Researcher: The binder covers an acidic patch of helices and loops on a thioredoxin family protein from a Verrucomicrobiae bacterium.

The target sequence is MLAFRPLIISIASALCLPTAVRAEPSSAPTFAAAQAKAKSEQRLLFLLFKSSDCKHCRKFDENVFSTPVFQDFARQHLSLMVYDVDAYAALSEDERELALSLEEKYDVDKMPAIVVYAPDGKELLRTQGYRGTEAEKIVAQLKTMLP

Our first baseline, a 65-residue minibinder, is EELVDIDEYEEELLRRVKSEEAKKLIRKRMERVRRKAKGKRYFNPYDERYLPEYMRNMIERLLRQ

Co-folded model of the target and the binder:
């Protein structure tokens, strides 16, 4: 005795298509996963530290990270690792300890903080703060570092 | 402007946070404070040299859990 529901709402409603914001590359779940992707796909590893209360982080997101020119480049050429300081309590213990050790290693004082590595893990660039550099200029700089 | 005892400051923060994860984060930030203090006993918690704004904001969020 199966009660058949006359509302075949189906489920097609469940496919009421998430409006995918343009497919943005997302952060790897762990630094190790980002490293593995960088190595296997021959990508630069782009490590970003940010905070939600950071005005310069919002400007970086607005003027660089979220722009089509950066996102298209990232989709093709970057392995992303994003640490949001305000989300550290939700990380696994091992990942949290790693994030904190990287903050210490790079003496992170100002955000956003960025470290770029070659696919093999060699550090290529580190910067802290954002002063309004255009997305196109940042992408051009990263292109010079491609393997 | 007001200097506080580093050990007492840490002790008060550890008393106010609820989770062991929050306590570990507080202890890690206080390691930096002590490193920057170079053996001094007192510091100003609003001096960016010891606690950059993003670290103070993180601490404040942990206290609100």
């Amino acid at each position: 005795m199966l009660a058949f529901r006359p509302l075949i709402i189906s489920i097609a409603s469940a496919l009421c298509l998430p409006t995918a914001v343009r497919a943005e590359p997302s952060s790897a779940p762990t630094f190790a996963a980002a490293q593995a992707k960088a190595k296997s796909e021959q990508r630069l590893l782009f490590l970003l530290f940010k905070s939600s209360d950071c005005k310069h982080c919002r400007k970086f997101d607005e003027n660089v990270f979220s722009t089509p020119v950066f996102q298209d480049f990232a989709r093709q050429h970057l392995s992303l690792m994003v640490y949001d300081v305000d989300a550290y309590a939700a990380l696994s213990e091992d990942e949290r300890e790693l994030a904190l050790s990287l903050e210490e290693k790079y003496d992170v004082d100002k955000m956003p903080a960025i470290v770029v590595y070659a696919p093999d893990g060699k550090e290529l660039l580190r910067t802290q703060g954002y002063r309004g550099t255009e997305a196109e200029k940042i992408v051009a700089q990263l292109k010079t570092m491609l393997p | 402007e007001e200097l506080v005892d580093i050990d007492e400051y840490e002790e008060e923060l550890l008393r106010r946070v609820k989770s062991e994860e929050a306590k570990k984060l507080i202890r890690k930030r206080m390691e930096r404070v002590r490193r920057k203090a170079k053996g001094k006993r007192y510091f100003n918690p609003y001096d960016e040299r010891y606690l950059p704004e993003y670290m103070r904001n993180m601490i404040e969020r942990l206290l609100r859990q």

Modeller: All structures and binding effects here are computed, not measured. The binder's second helix offers mostly basic side chains to the target's acids, while a loop and the third helix cover neighbouring surface. Each trial is compared with the baseline, the best design so far.

Researcher: Is p.Lys36Gln + p.Arg61Glu predicted to strengthen the binder's hold?

Modeller: No, predicted binding gets far weaker. Binder Lys36, in helix two, forms a salt bridge with target Asp107. Arg61, in helix three, pairs with target Asp53 and Asp86 and hydrogen-bonds to Ser52. The variant cannot be placed reliably. Removing positive charge and adding negative charge probably suits this surface poorly, though the substitutions' effects cannot be separated.

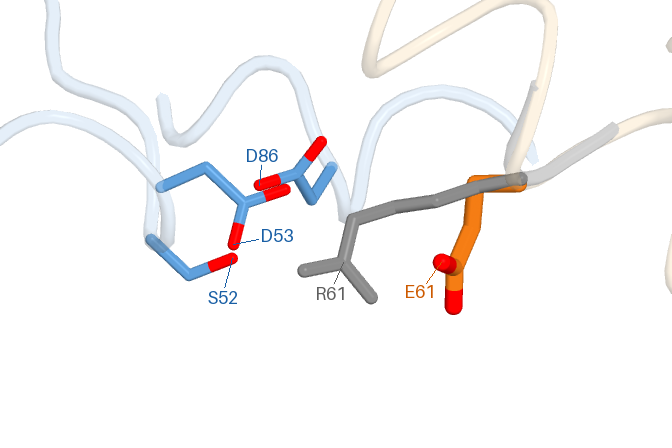
The p.Arg61Glu variant is overlaid on the baseline pose near Ser52, Asp53 and Asp86, with the old side chain gray, the new one orange and target residues blue. In every panel, a dashed line is a polar contact in that particular model; only those that persist from model to model count as bonds in the text.

Researcher: Say whether p.Lys36Leu + p.Pro52Leu hurts or helps modelled binding.

Modeller: It hurts greatly in the prediction, leaving no dependable pose. Leucine cannot keep the bridge to target Asp107, and replacing the binder's loop proline, which rests against target Asp109, may loosen the backbone. Either could be responsible.

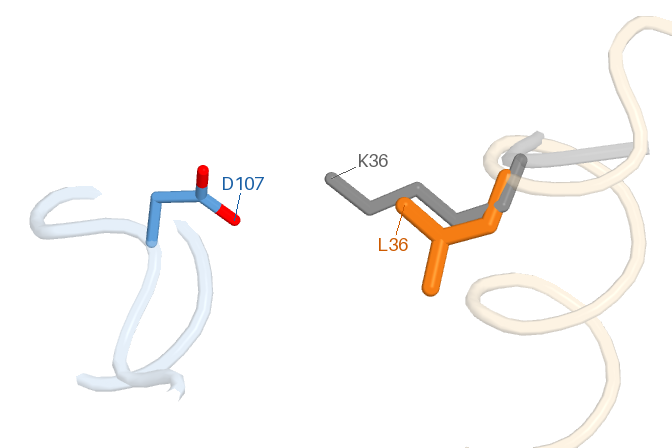
The p.Lys36Leu variant is overlaid on the baseline pose near target Asp107.

Researcher: Weaker or stronger in prediction: the binder with p.Tyr54Gln?

Modeller: Far weaker, as computed. Binder Tyr54, in helix three, nestles among target Val85, Glu103, Val108, Asp109 and Met111, hydrogen-bonding to Glu103 and the Val108 backbone. With glutamine, placement becomes uncertain. An amide can hydrogen-bond, but probably cannot replace the ring's broad surface.

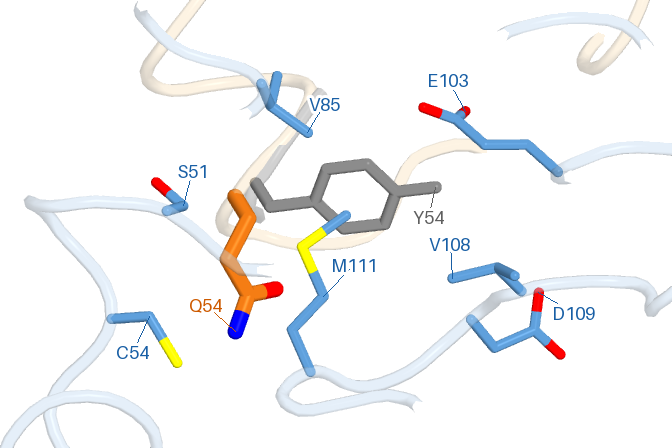
Substitution p.Tyr54Gln is shown with target Val85, Glu103, Val108 and Met111.

Researcher: Rate p.Leu25Lys + p.Pro52Gly as positive, negative or null for predicted affinity.

Modeller: Strongly negative, most likely, in the model. Binder Leu25, in helix two, lies against target Tyr88, Arg96 and Leu100. Lysine would bring charge to that partly oily patch, while glycine frees the loop beside target Asp109. No trustworthy pose emerges, and the blame cannot be divided.

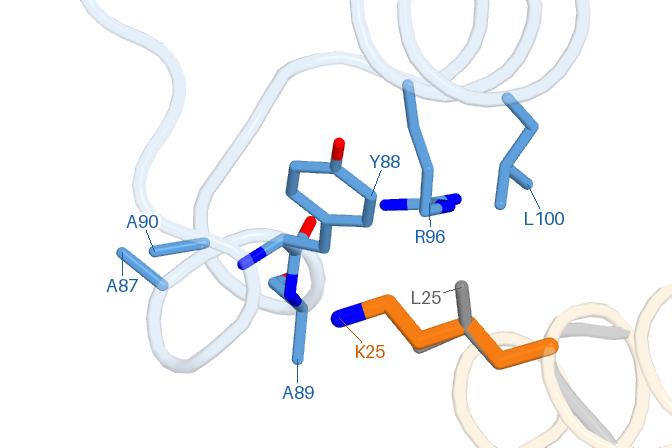
The p.Leu25Lys variant is overlaid on the baseline pose near target Tyr88, Arg96 and Leu100.

Researcher: Does p.Glu21Asp + p.Tyr54Arg represent a predicted improvement?

Modeller: No, a large computed regression, with no settled placement. Binder Glu21 only grazes target Arg96, whereas Tyr54 is deeply engaged. That makes the lost ring the likelier cause, although this pair cannot establish it.

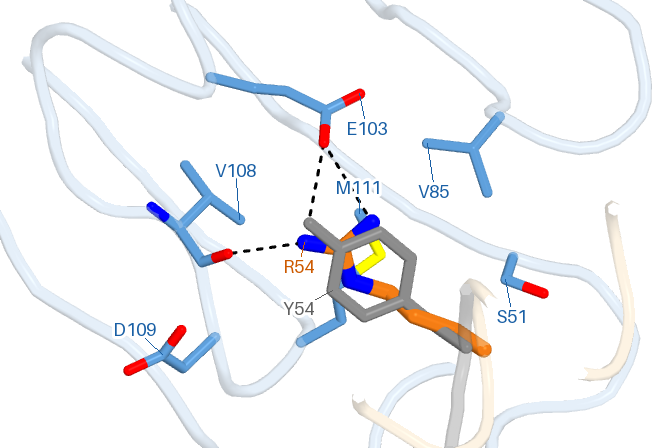
Substitution p.Tyr54Arg is shown with target Val85, Glu103, Asp109 and Met111.

Researcher: Does p.Tyr54His + p.Met58Leu strengthen the modelled hold?

Modeller: No, predicted binding gets much weaker, and the pose is unresolved. Both original side chains touch target Val85 from helix three. Histidine is smaller and more polar than tyrosine, and leucine branches where methionine flexes, so either could spoil the fit.

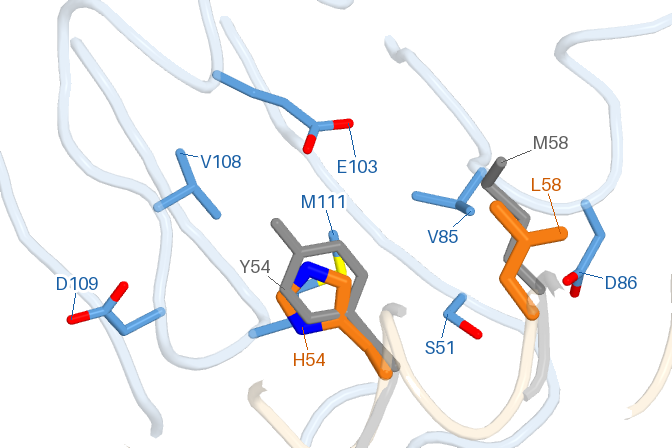
Substitutions p.Tyr54His + p.Met58Leu are shown with target Val85, Asp86, Val108 and Met111.

Researcher: Would p.Asn57Arg be expected to hurt or help?

Modeller: Neither, as predicted. Binder Asn57, in helix three, rests against target Asp53. Arginine merely brushes it, and binder Met58 loses contact with Val85. Added positive charge apparently earns little without forming a salt bridge. The baseline stays.

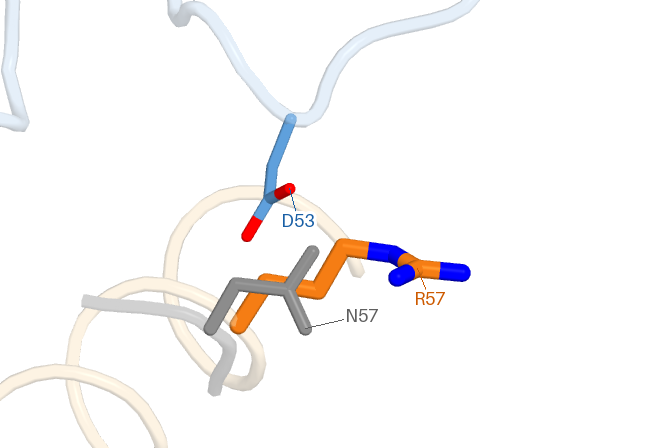
Substitution p.Asn57Arg is shown with target Asp53.

Researcher: Is the binder with p.Met55Gly predicted weaker or stronger?

Modeller: Weaker, in the model. Binder Met55 lightly touches target Glu103 and Val108, while glycine makes no lasting contact. Binder Arg32 gains a hydrogen bond to the Val108 backbone and Lys36 a bridge to Asp109, so contacts hardly explain the decline. Glycine may destabilize helix three.

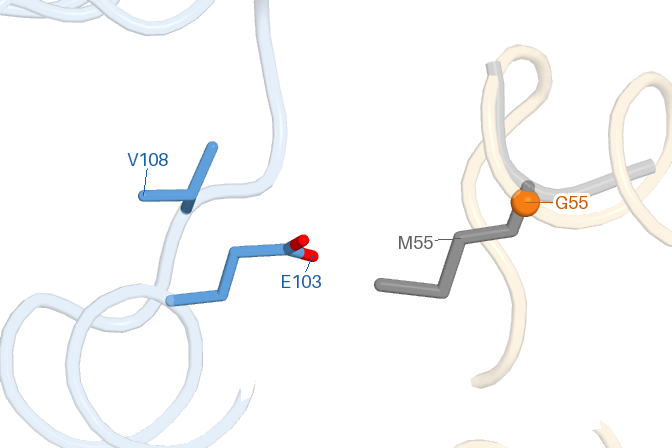
Substitution p.Met55Gly is shown with target Glu103 and Val108.

Researcher: How does p.Arg29Ile rate for predicted affinity?

Modeller: Strongly negative, most likely, by computation. Binder Arg29 reaches from helix two to pair with target Glu103. Short, uncharged isoleucine cannot, and the variant finds no reliable position, suggesting that this salt bridge helps locate the helix.

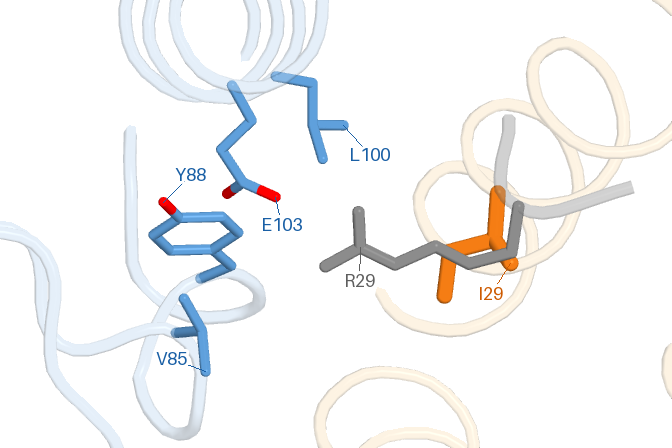
Substitution p.Arg29Ile is shown with target Val85, Tyr88, Leu100 and Glu103.

Researcher: Is p.Tyr54Arg alone a predicted improvement?

Modeller: No, a large modelled regression, again without a credible pose. The earlier decline therefore needs no help from p.Glu21Asp. Despite the nearby target acids, arginine seems a poor replacement for a ring against Val85, Val108 and Met111.

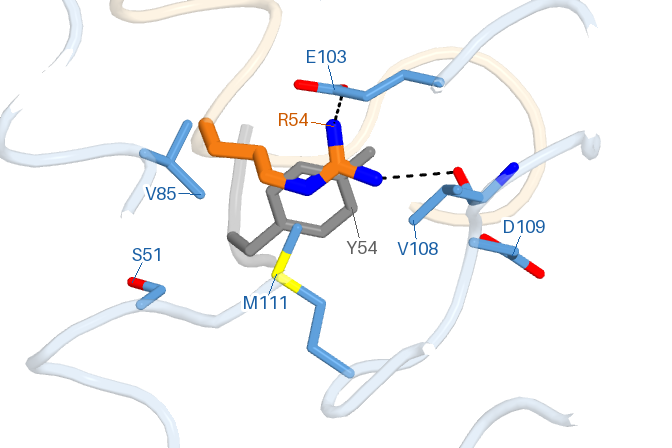
Substitution p.Tyr54Arg is shown with target Val85, Glu103, Val108 and Met111.

Researcher: Does p.Leu25Phe + p.Tyr54Trp strengthen predicted binding?

Modeller: No, computed binding gets weaker. Phe25 keeps leucine's target neighbours. Trp54 retains most of tyrosine's but exchanges its hydrogen bonds for a bond to the target Asp109 backbone, and binder Arg61 no longer sits snugly against Asp86. A large ring may be what preserves a pose here, but either substitution could cause the decline.

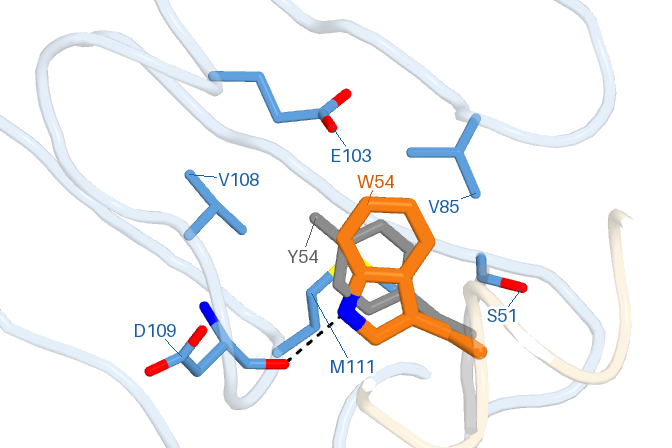
Substitution p.Tyr54Trp is shown with target Val85, Glu103, Asp109 and Met111.

Researcher: Say whether p.Arg35Glu + p.Tyr54His hurts or helps in the model.

Modeller: It hurts predicted binding badly, and placement is uncertain. Binder Arg35, in helix two, pairs with target Glu104, which glutamate would tend to repel. Histidine again shrinks the ring at 54, but neither histidine trial isolates its effect.

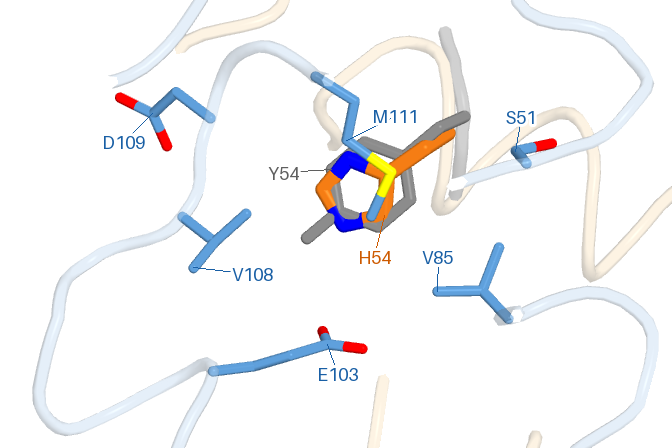
Substitution p.Tyr54His is shown with target Val85, Glu103, Val108 and Met111.

Researcher: Weaker or stronger, as modelled: p.Tyr54Asp?

Modeller: Far weaker in prediction, with no convincing pose. Aspartate gives up the ring's nonpolar contacts and would put negative charge near target Glu103 and Asp109, probably compounding the loss.

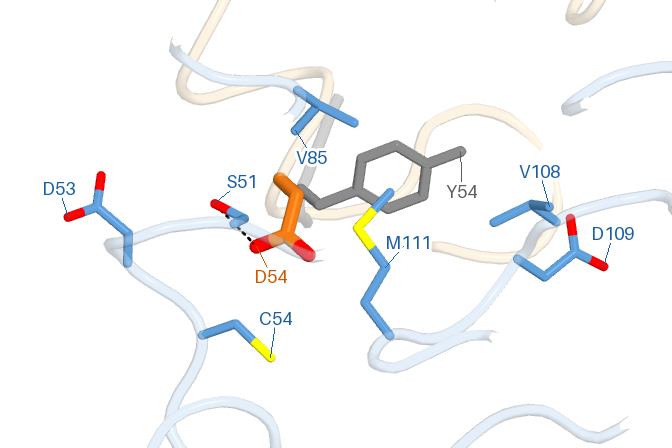
Substitution p.Tyr54Asp is shown with target Val85, Val108, Asp109 and Met111.

Researcher: Rate p.Arg32Leu for computed affinity.

Modeller: Strongly negative, most likely, as predicted. Binder Arg32, in helix two, bridges to target Asp107 and Asp109, whereas leucine just leans on Glu104. Binder Lys28 gains a bridge to Glu97, but Met58 and Arg61 lose close contact with Val85 and Asp86 respectively. This acidic spot seems to need a polar partner.

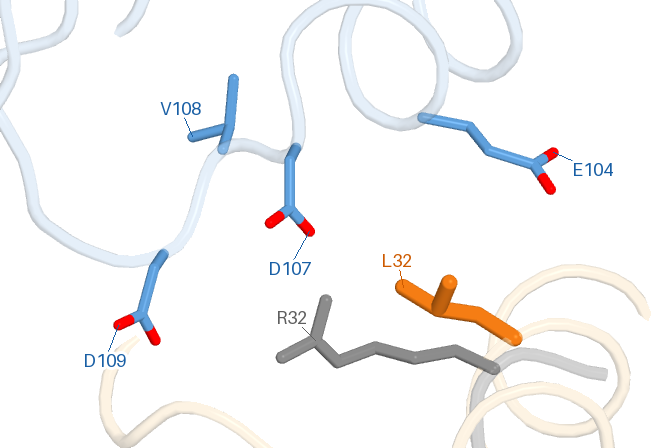
Substitution p.Arg32Leu is shown with target Glu104, Asp107, Val108 and Asp109.

Researcher: Does p.Arg29Ser + p.Met58Phe represent a modelled improvement?

Modeller: No, a large predicted regression, leaving the pose in doubt. Serine, like isoleucine, cannot form a salt bridge with target Glu103. Phenylalanine might also crowd target Val85, though its share is unknown.

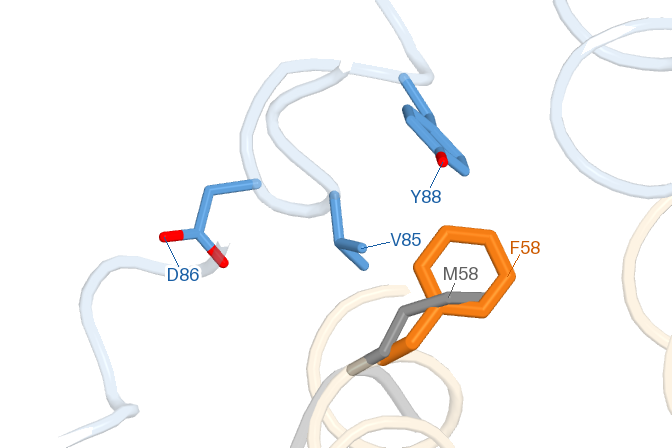
Substitution p.Met58Phe is shown with target Val85, Asp86 and Tyr88.

Researcher: Does p.Lys28Ile strengthen the predicted hold?

Modeller: Yes, it strengthens computed binding and becomes the baseline. Binder Lys28, in helix two, lies against target Leu100 and pairs with Glu104. Isoleucine gives up that bridge but settles against Tyr88, Ala89, Arg96 and Leu100, and the binder shifts.

Binder Lys24 trades its bridge to Glu93 for contact with Ala89, including a backbone hydrogen bond, and Arg29 now touches Val85. Leu25 leaves Arg96, and Arg32 leaves Asp107. The better nonpolar fit plausibly outweighs the lost charge pairs.

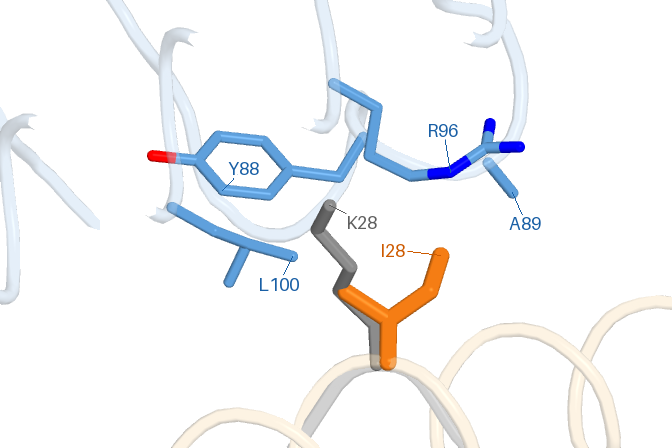
For p.Lys28Ile, the old binder is overlaid on the new pose near target Tyr88, Ala89, Arg96 and Leu100.

Researcher: Would p.Leu25Arg + p.Arg32His be expected to hurt or help that baseline?

Modeller: It helps predicted binding, and both substitutions carry forward. In the shifted pose, binder Leu25 sits by target Asp86 and Ala89, and arginine forms a salt bridge with Asp86. The earlier lysine at 25 came with another substitution and started from different surroundings.

Binder Arg32 now pairs with target Glu103 and Asp109 and hydrogen-bonds to the Val108 backbone. Histidine loses those bridges but keeps the backbone bond, which leucine's side chain could not make, and both touches and hydrogen-bonds to Glu103. Binder Lys36 loses a bridge to Asp109. Neither substitution can be credited alone.

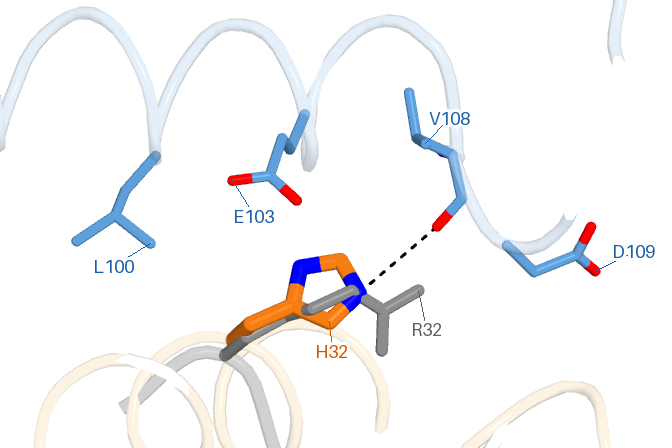
Substitution p.Arg32His is shown with target Leu100, Glu103, Val108 and Asp109.

Researcher: Which design comes out best overall?

Modeller: The one with p.Leu25Arg + p.Lys28Ile + p.Arg32His. It has a confidently modelled interface and is predicted to bind far better than the start.

Its sequence is EELVDIDEYEEELLRRVKSEEAKKRIRIRMEHVRRKAKGKRYFNPYDERYLPEYMRNMIERLLRQ

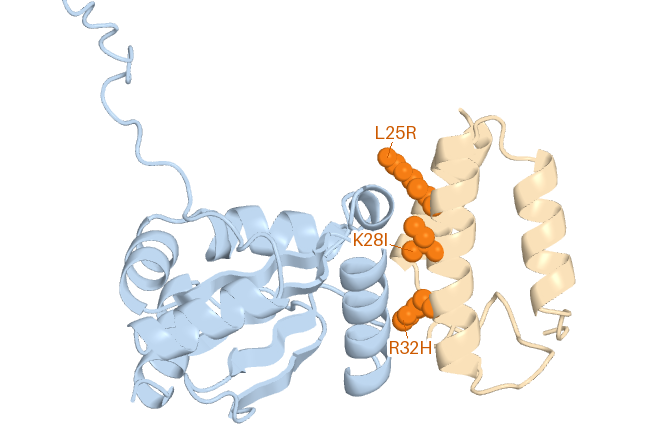
The final complex shows the target in pale blue, the binder in pale orange and the substituted side chains as orange spheres.

Researcher: What does this target want from a binder?

Modeller: The predictions favor nonpolar anchors with well-placed polar partners around them. Binder Ile28 fits against target Tyr88, Ala89 and Arg96. Tyr54, now against Ser51, Cys54, Val85 and Met111, holds a position where no tested replacement matches it.

Positive side chains suit positions that reach a target acid: binder Arg25 with Asp86, Arg29 with Glu103, Arg35 with Glu97 and Glu104, Lys36 with Asp107, and Arg61 with Asp53 and Asp86. Of these, only Arg29 is tested alone. Position 32 appears to need a hydrogen-bond donor for Glu103 and the Val108 backbone.

The predictions argue against glutamine, arginine or aspartate at 54, glycine at 55, and aliphatic side chains at 29 or 32. More tentatively, they disfavor acids facing target acids and replacing Pro52. Charge should follow the local surface, since the predicted gain at 28 comes from trading a salt bridge for nonpolar contact.